Shaping a minibinder against an RNA polymerase sigma factor

How do you grip a surface crowded with arginine? That is the problem posed by this site on an RNA polymerase sigma factor from Gammaproteobacteria. Arginine offers a charged tip and a stretch of hydrocarbon, and here it sits among histidines and a few nonpolar residues. At each position, a binder must balance pairing charges against burying surface.

Here is the target: MADAPWPAALDEFLASVEIRALRIAELSTQQRDDALDLVQDAMLRFTRRYAARPPDEWTPLFWRVLQNRIHDWRRQRIRTYRLFQRTTPADGESGRGQTAAIDQIEAPQAHGAEFFQRAEAMRHLEAALRDLPRRQREAFELRVWEGLDVAGTAKAMGCSAGSVKTHLSRALHVLRQRLQGVWP

And here is the starting binder, 90 residues long: MKEKVLEKIDELIEAVESLLEEDGELTEEQQSALDYLTDLFERGNFEEIEKLIPDGKKYTKEELKELVKKIFEAYEEYEDEYAKKIEGEE

In silico complex, binder last:
């Protein structure tokens, strides 16, 4: 009759990934509103498809759902961009709402040098991650930021464990060079 | 040329997605191929996209499968070349 109530474990799980999911989605979309929509959609799809799975399977399944939604979002932007080309010239006016939403509040005033150094380091990391090939970025995010083991990362990425190791090794190599002198 | 490339990518995405059952997921090969095209477009590498996607809008299922495989193989080559480039900068 009534659907089985989601256990408290499901609610706790979704809460535990929400902020990290938003960070990952925002890294890809660079637009907070789009990132919020993607995370909400991923949570709904995850719940519909996988809530009945054992909880120890949830983490890689959730990240796979989120990554697929981000990939679909990027492809849909091509369609939106094409429709915009048909109705308006291809000059730079289409980005107005995006730029207005960018609060480039670079640094709050009155904070010490340590605050600026941490913020600058994080901005460099995020920029370097955006420049990585997608699979290398995904491997880093899941292995290093989310702490999944190789098997869980492979499941989340939909590839082999060997591919995870290769992508991560390449990602770390690039990041070490790009972040030289910014991170200890 | 940007409009031509966008049209080619969109038509290929639509064709690949039309092969899916409702609620179906792209295969790893399909996902990687489409993501590679998106990356190329965002980086402005329109010449590579034009090499990968032939002119023409209609694909048979077999033609589409072969095209996806070709793009996927180009993606794999790109990743190998990217890794070598980074190692060479050391």
């Amino acid at each position: 009759m009534a659907d089985a109530p989601w256990p408290a474990a499901l609610d706790e799980f979704l809460a535990s990934v929400e902020i990290r999911a938003l960070r990952i989605a925002e890294l890809s979309t660079q637009q907070r509103d789009d990132a919020l929509d993607l995370v909400q959609d991923a949570m709904l799809r995850f719940t519909r498809r996988y809530a009945a799975r054992p909880p120890d399977e949830w983490t890689p399944l959730f990240w796979r759902v989120l990554q697929n939604r981000i990939h679909d979002w990027r492809r849909q932007r091509i369609r939106t961009y094409r429709l915009f080309q048909r109705t308006t010239p291809a000059d730079g006016e289409s980005g107005r709402g995006q730029t207005a939403a960018i609060d480039q509040i670079e640094a709050p005033q009155a904070h010490g040098a340590e605050f600026f150094q941490r913020a600058e380091a994080m901005r460099h990391l995020e920029a370097a991650l955006r420049d990585l090939p997608r699979r290398q970025r995904e491997a880093f995010e899941l292995r290093v930021w989310e702490g999944l083991d190789v098997a869980g990362t492979a499941k989340a990425m939909g590839c082999s464990a060997g591919s995870v190791k290769t992508h991560l090794s390449r990602a770390l190599h690039v990041l070490r060079q790009r972040l030289q002198g910014v991170w200890p | 040329m940007k409009e031509k490339v966008l049209e080619k990518i969109d038509e290929l995405i639509e064709a690949v997605e039309s092969l899916l059952e409702e609620d179906g997921e792209l295969t790893e090969e399909q996902q990687s191929a489409l993501d590679y095209l998106t990356d190329l477009f965002e980086r402005g590498n329109f010449e590579e996209i034009e090499k990968l996607i032939p002119d023409g809008k209609k694909y048979t299922k077999e033609e589409l499968k072969e095209l996806v495989k070709k793009i996927f193989e180009a993606y794999e080559e790109y990743e190998d070349e990217y890794a070598k480039k980074i190692e060479g900068e050391e």

Every structure and outcome here is a prediction, with no affinity measurement behind it. The binder meets the target mainly through helices 1, 2 and 4. Each design is compared with the template, the best sequence so far, and mutations are always in the binder.

1. We begin with D10->L/E76->M, which ranks far better and becomes the template. In helix 1, D10 forms salt bridges with target R79 and R82, whereas leucine packs against target I78 and R79. Position 76, in helix 4, makes no steady contact before or after. Covering a nonpolar patch may be worth more than those ion pairs, but the mutations arrive together, so neither can claim the credit.

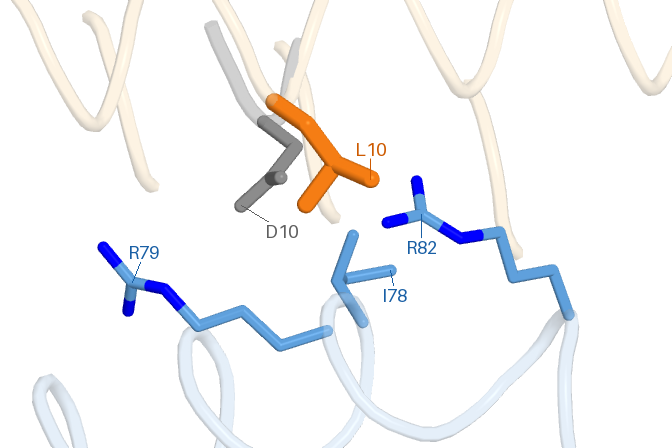
D10->L beside target I78, R79 and R82, with the old side chain gray, the new one orange and target residues blue. These views use one predicted model apiece and draw its polar contacts as dashes; the text follows the consensus of the predictions, so the two can differ.

2. Next comes E17->Q, which is expected to hurt badly. E17, in helix 1, bridges target R75 and R79, despite lying near the like charge of target D72. With glutamine, no reliable bound arrangement emerges. The amide keeps the shape but drops the charge, suggesting that attraction to the arginines outweighs repulsion from the aspartate.

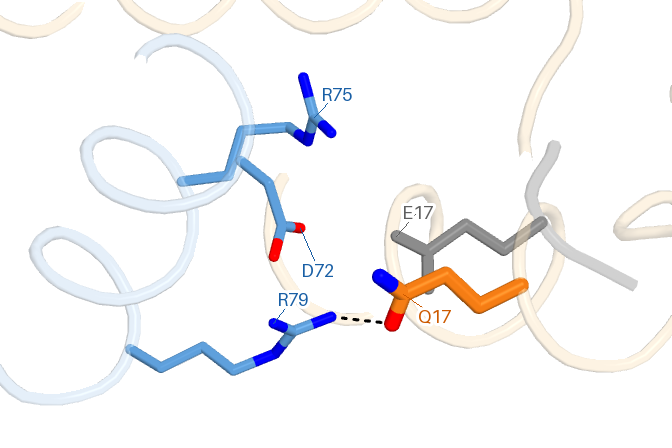
E17->Q with target D72, R75 and R79.

3. L6->K/L10->D ranks far worse. In the template, these helix 1 leucines rest against the target, L6 on R82 and L10 on I78 and R79. Once both are charged, the model cannot place the binder with confidence. Lysine may be repelled by the arginines, and aspartate gives up nonpolar cover, though we cannot separate the two effects.

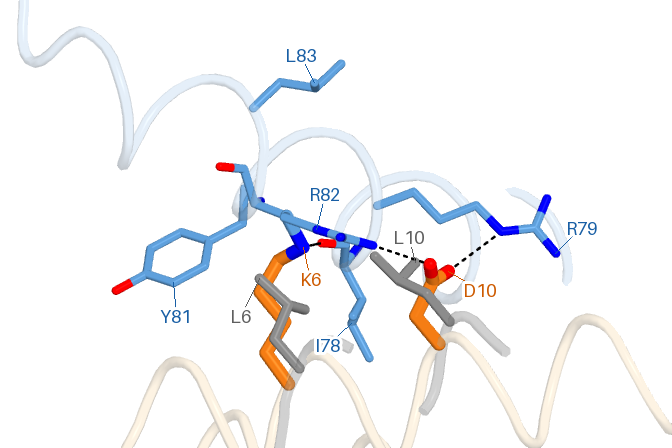
L6->K/L10->D among target I78, R79, Y81 and R82.

4. In helix 4, I86->E is expected to hurt a great deal. Isoleucine lies against target H173, V174 and Q177; glutamate, in an altered pose, only grazes target T166 and S169. Far away, binder E25 loses its links to target R64 and N68. A carboxylate seems a poor match for this partly nonpolar patch.

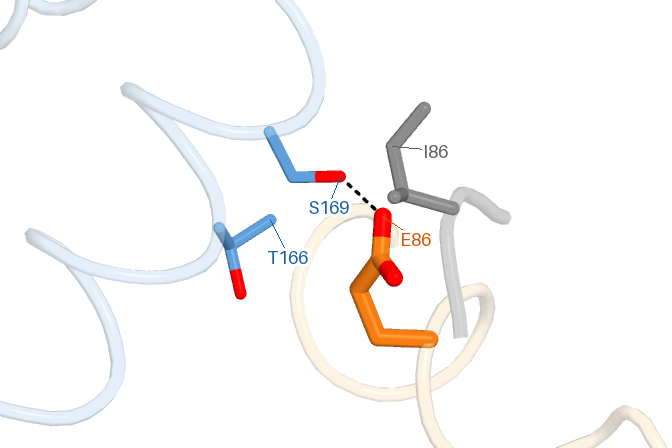
I86->E near target T166 and S169, with the old binder laid onto the new pose.

5. With E79->D, the design ranks far worse. This helix 4 glutamate packs against target P133 and Q136 and hydrogen-bonds to target H167. Aspartate leaves the binder's placement uncertain. The charge is unchanged, so the likely issue is reach, perhaps compounded by aspartate's weaker preference for helices.

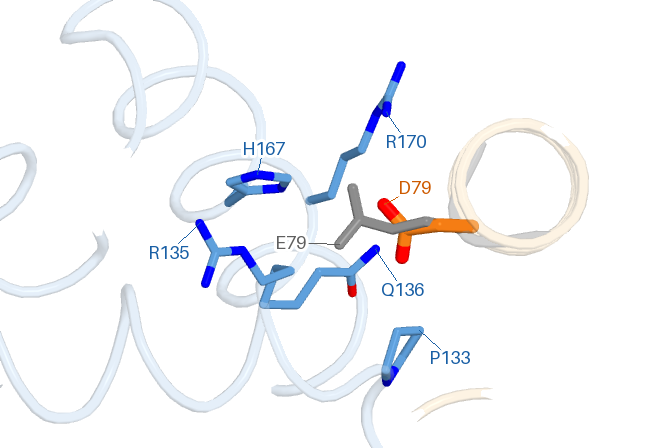
E79->D with target P133, Q136, H167 and R170, the variant laid onto the earlier design's pose.

6. D35->T, in helix 2, also ranks far below the template. D35 hydrogen-bonds to target H71 and forms salt bridges with target R74 and R134, linking two stretches of the target chain. Threonine yields no convincing complex. Its neutral hydroxyl presumably cannot stand in for a carboxylate between two arginines.

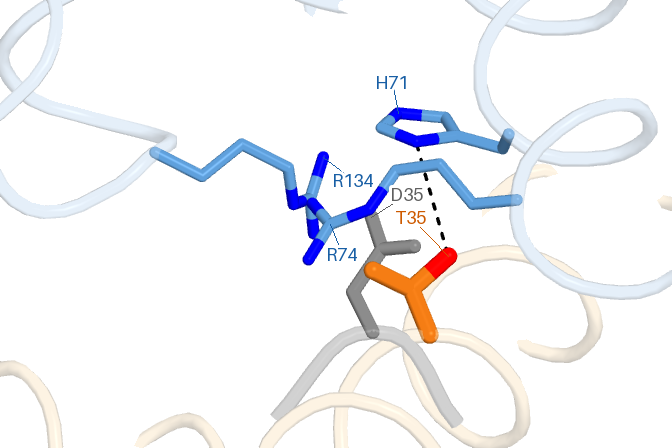
D35->T with target H71, R74 and R134.

7. Back in helix 4, D80->N is expected to hurt substantially. Aspartate pairs with target R170, while asparagine finds no lasting partner. Binder D35 also switches its salt bridge from target R74 to R75. Since the two side chains are nearly the same size, the lost charge is the natural explanation.

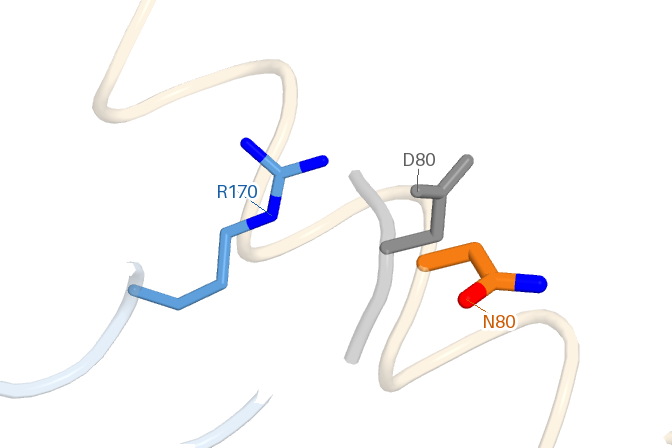
D80->N beside target R170.

8. Now D35->L, which ranks worse, though by less than threonine did. Leucine keeps the packing against target H71 and R134 but loses the hydrogen bond and both salt bridges. Binder E28 and S32 pick up polar contacts with R134, perhaps softening the loss, while binder E25 lets go of target R64 and N68. Both replacements point to a need for negative charge here.

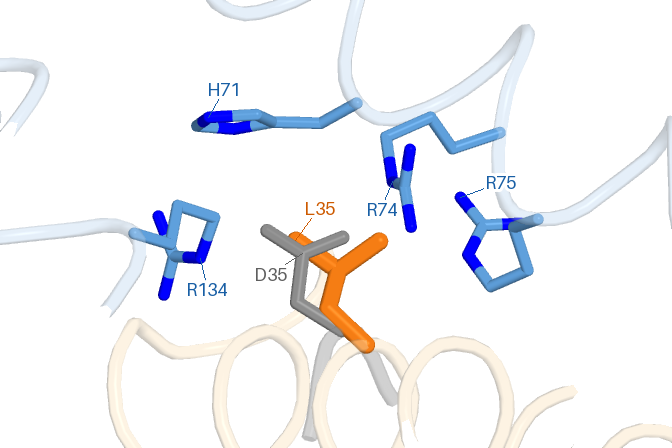
D35->L among target H71, R74, R75 and R134.

9. I86->V ranks better and becomes the new template. Isoleucine touches target H173, V174 and Q177; valine keeps the last two and exchanges H173 for R178. Binder E79 also gains packing against target H167. Unlike glutamate, valine preserves the nonpolar character, and its smaller size may let helix 4 settle more comfortably.

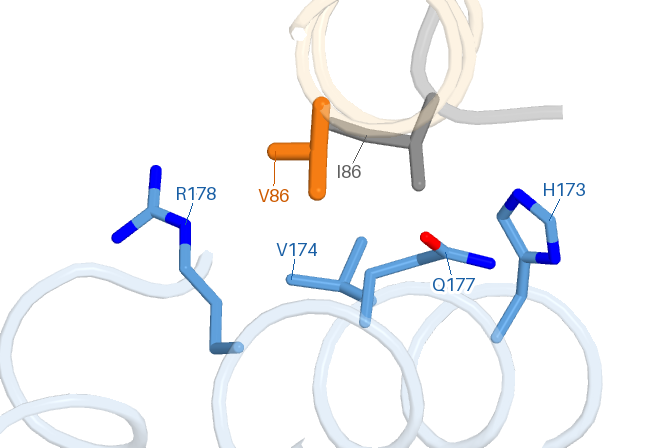
I86->V with target H173, V174, Q177 and R178.

10. E28->D, in helix 2, is expected to hurt considerably. Glutamate lies against target C159, whereas aspartate forms a salt bridge with target R135. Meanwhile, binder E25 loses target R64 and N68, and binder Q31 loses its hydrogen bond to target H71. The new ion pair may come at the price of shifting this end of the helix.

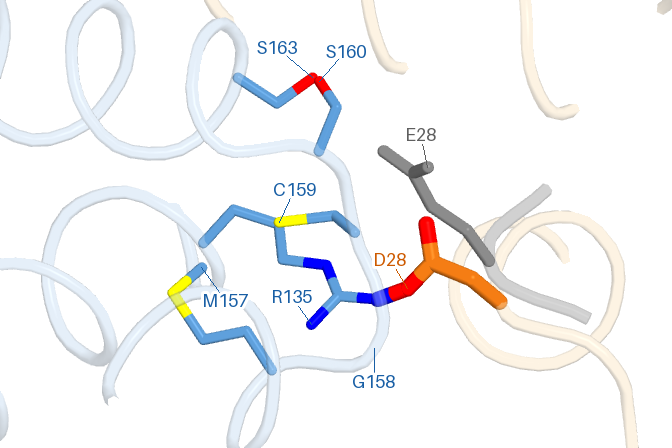
E28->D near target R135, C159 and S163.

11. One turn along, S32->N ranks far worse. Serine only brushes target R135, and asparagine hydrogen-bonds to it. But binder E28 leaves target C159, and binder E25 again loses both partners. We can infer that accommodating the larger side chain disturbs more than its hydrogen bond repays.

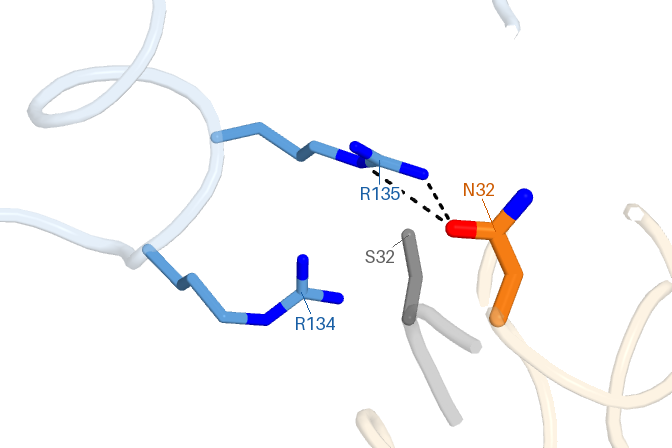
S32->N beside target R134 and R135.

12. Near the start of helix 1, E3->R is expected to hurt sharply. Glutamate has only a glancing contact with target Q85, while arginine sits close to the positive charge of target R86. Binder E25 also loses its links to target R64 and N68. Repulsion is a plausible cause, even at the edge of the interface.

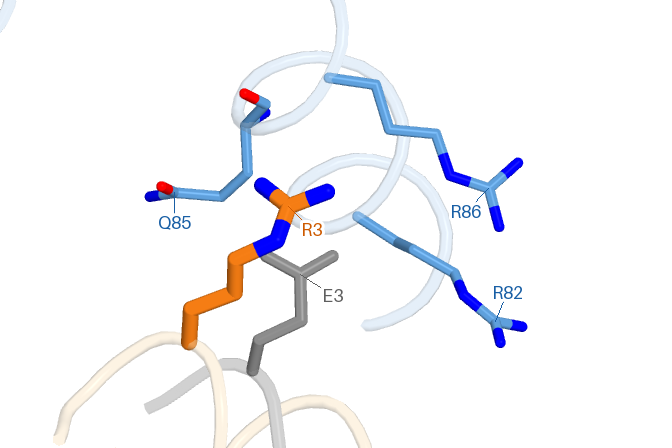
E3->R with target R82, Q85 and R86.

13. The pair S32->E/Y78->F ranks far worse. In the template, S32 skims target R135, and Y78, in helix 4, rests on target P133. The mutant has no dependable pose to inspect. Extra bulk at position 32 would fit the asparagine result, but the missing tyrosine hydroxyl could matter too.

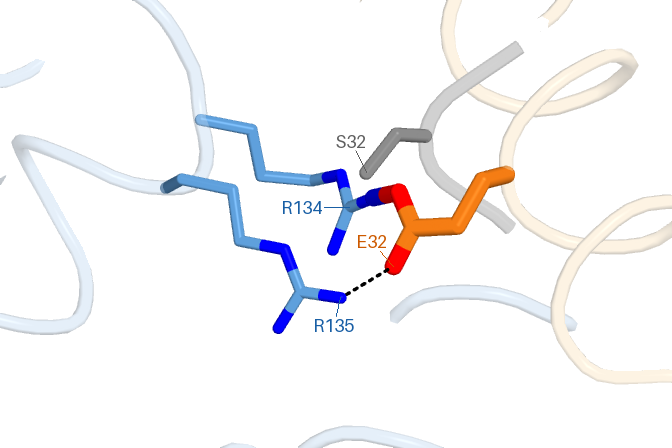
S32->E beside target R134 and R135.

14. A83->V is expected to help, and it takes over as the template. In helix 4, alanine scarcely reaches target V174, whereas valine packs against R170, H173 and V174. Binder E28 and E79 gain hydrogen bonds to target S163 and Q136, respectively, although some packing by binder L6, E79 and D80 is lost. The added methyl groups probably fill spare room.

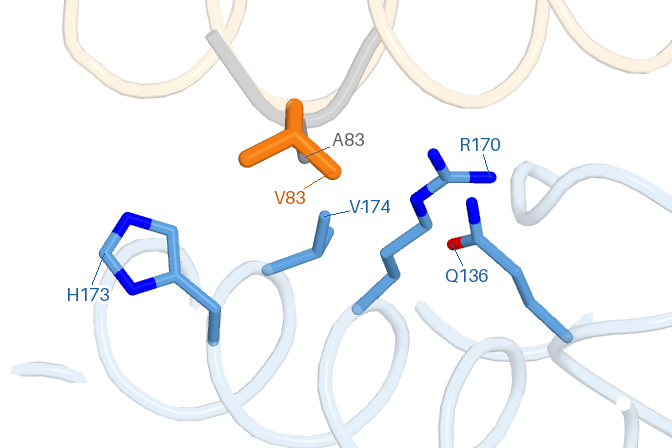
A83->V with target Q136, R170, H173 and V174.

15. F41->Y/R43->N ranks about the same, so the template stays. In helix 2, F41 touches target I78 and Y81, and tyrosine keeps only Y81. R43 is barely in contact with target D131, and asparagine has no regular partner. Binder L6 and I9 gain packing on target I78, which may compensate, though opposing effects of the two mutations could also cancel.

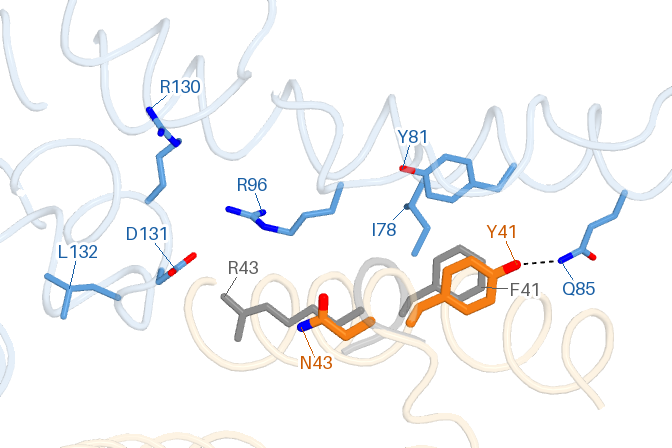
F41->Y/R43->N near target I78, Y81 and D131.

The best overall is design 14, which carries D10->L/E76->M/A83->V/I86->V. It ranks far better than the start and has a confidently predicted interface, in which M76 now touches target H167.

Its sequence is: MKEKVLEKILELIEAVESLLEEDGELTEEQQSALDYLTDLFERGNFEEIEKLIPDGKKYTKEELKELVKKIFEAYMEYEDEYVKKVEGEE

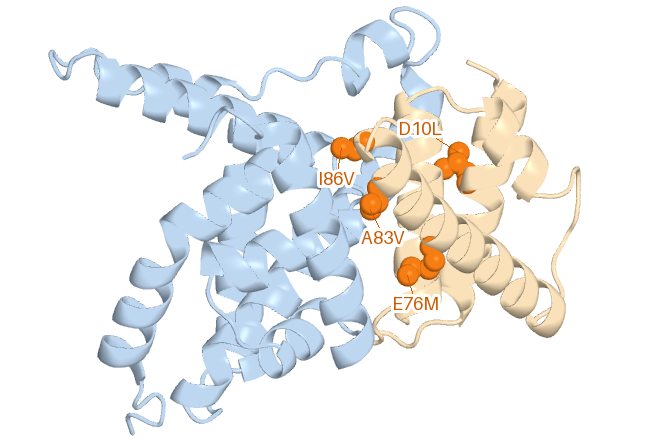
The whole final complex, with the target pale blue, the binder pale orange and side chains that differ from the start as orange spheres.

So what does this target want? The predictions favor well-placed acids on the binder: E17 for target R75 and R79, D35 for target H71, R74 and R134, E79 for target H167 and R170, and D80 for target R170. Length counts as well as charge, with glutamate preferred to aspartate at binder positions 28 and 79.

Between those charges, they favor fitted nonpolar side chains. Valines at binder positions 83 and 86 flank target V174, and leucines at 6 and 10 cover the stretch from target I78 to R82, although the leucines are never tested singly. Binder Y75, Y78 and Y82 surround target P133 in the model, with their individual contributions unresolved.

The predictions argue against neutralizing the key acids, placing an acid at binder position 86, enlarging binder S32, or bringing positive charge near the target's arginines. They also discourage buying one new polar contact at the expense of established ones, such as those between binder E25 and target R64 and N68.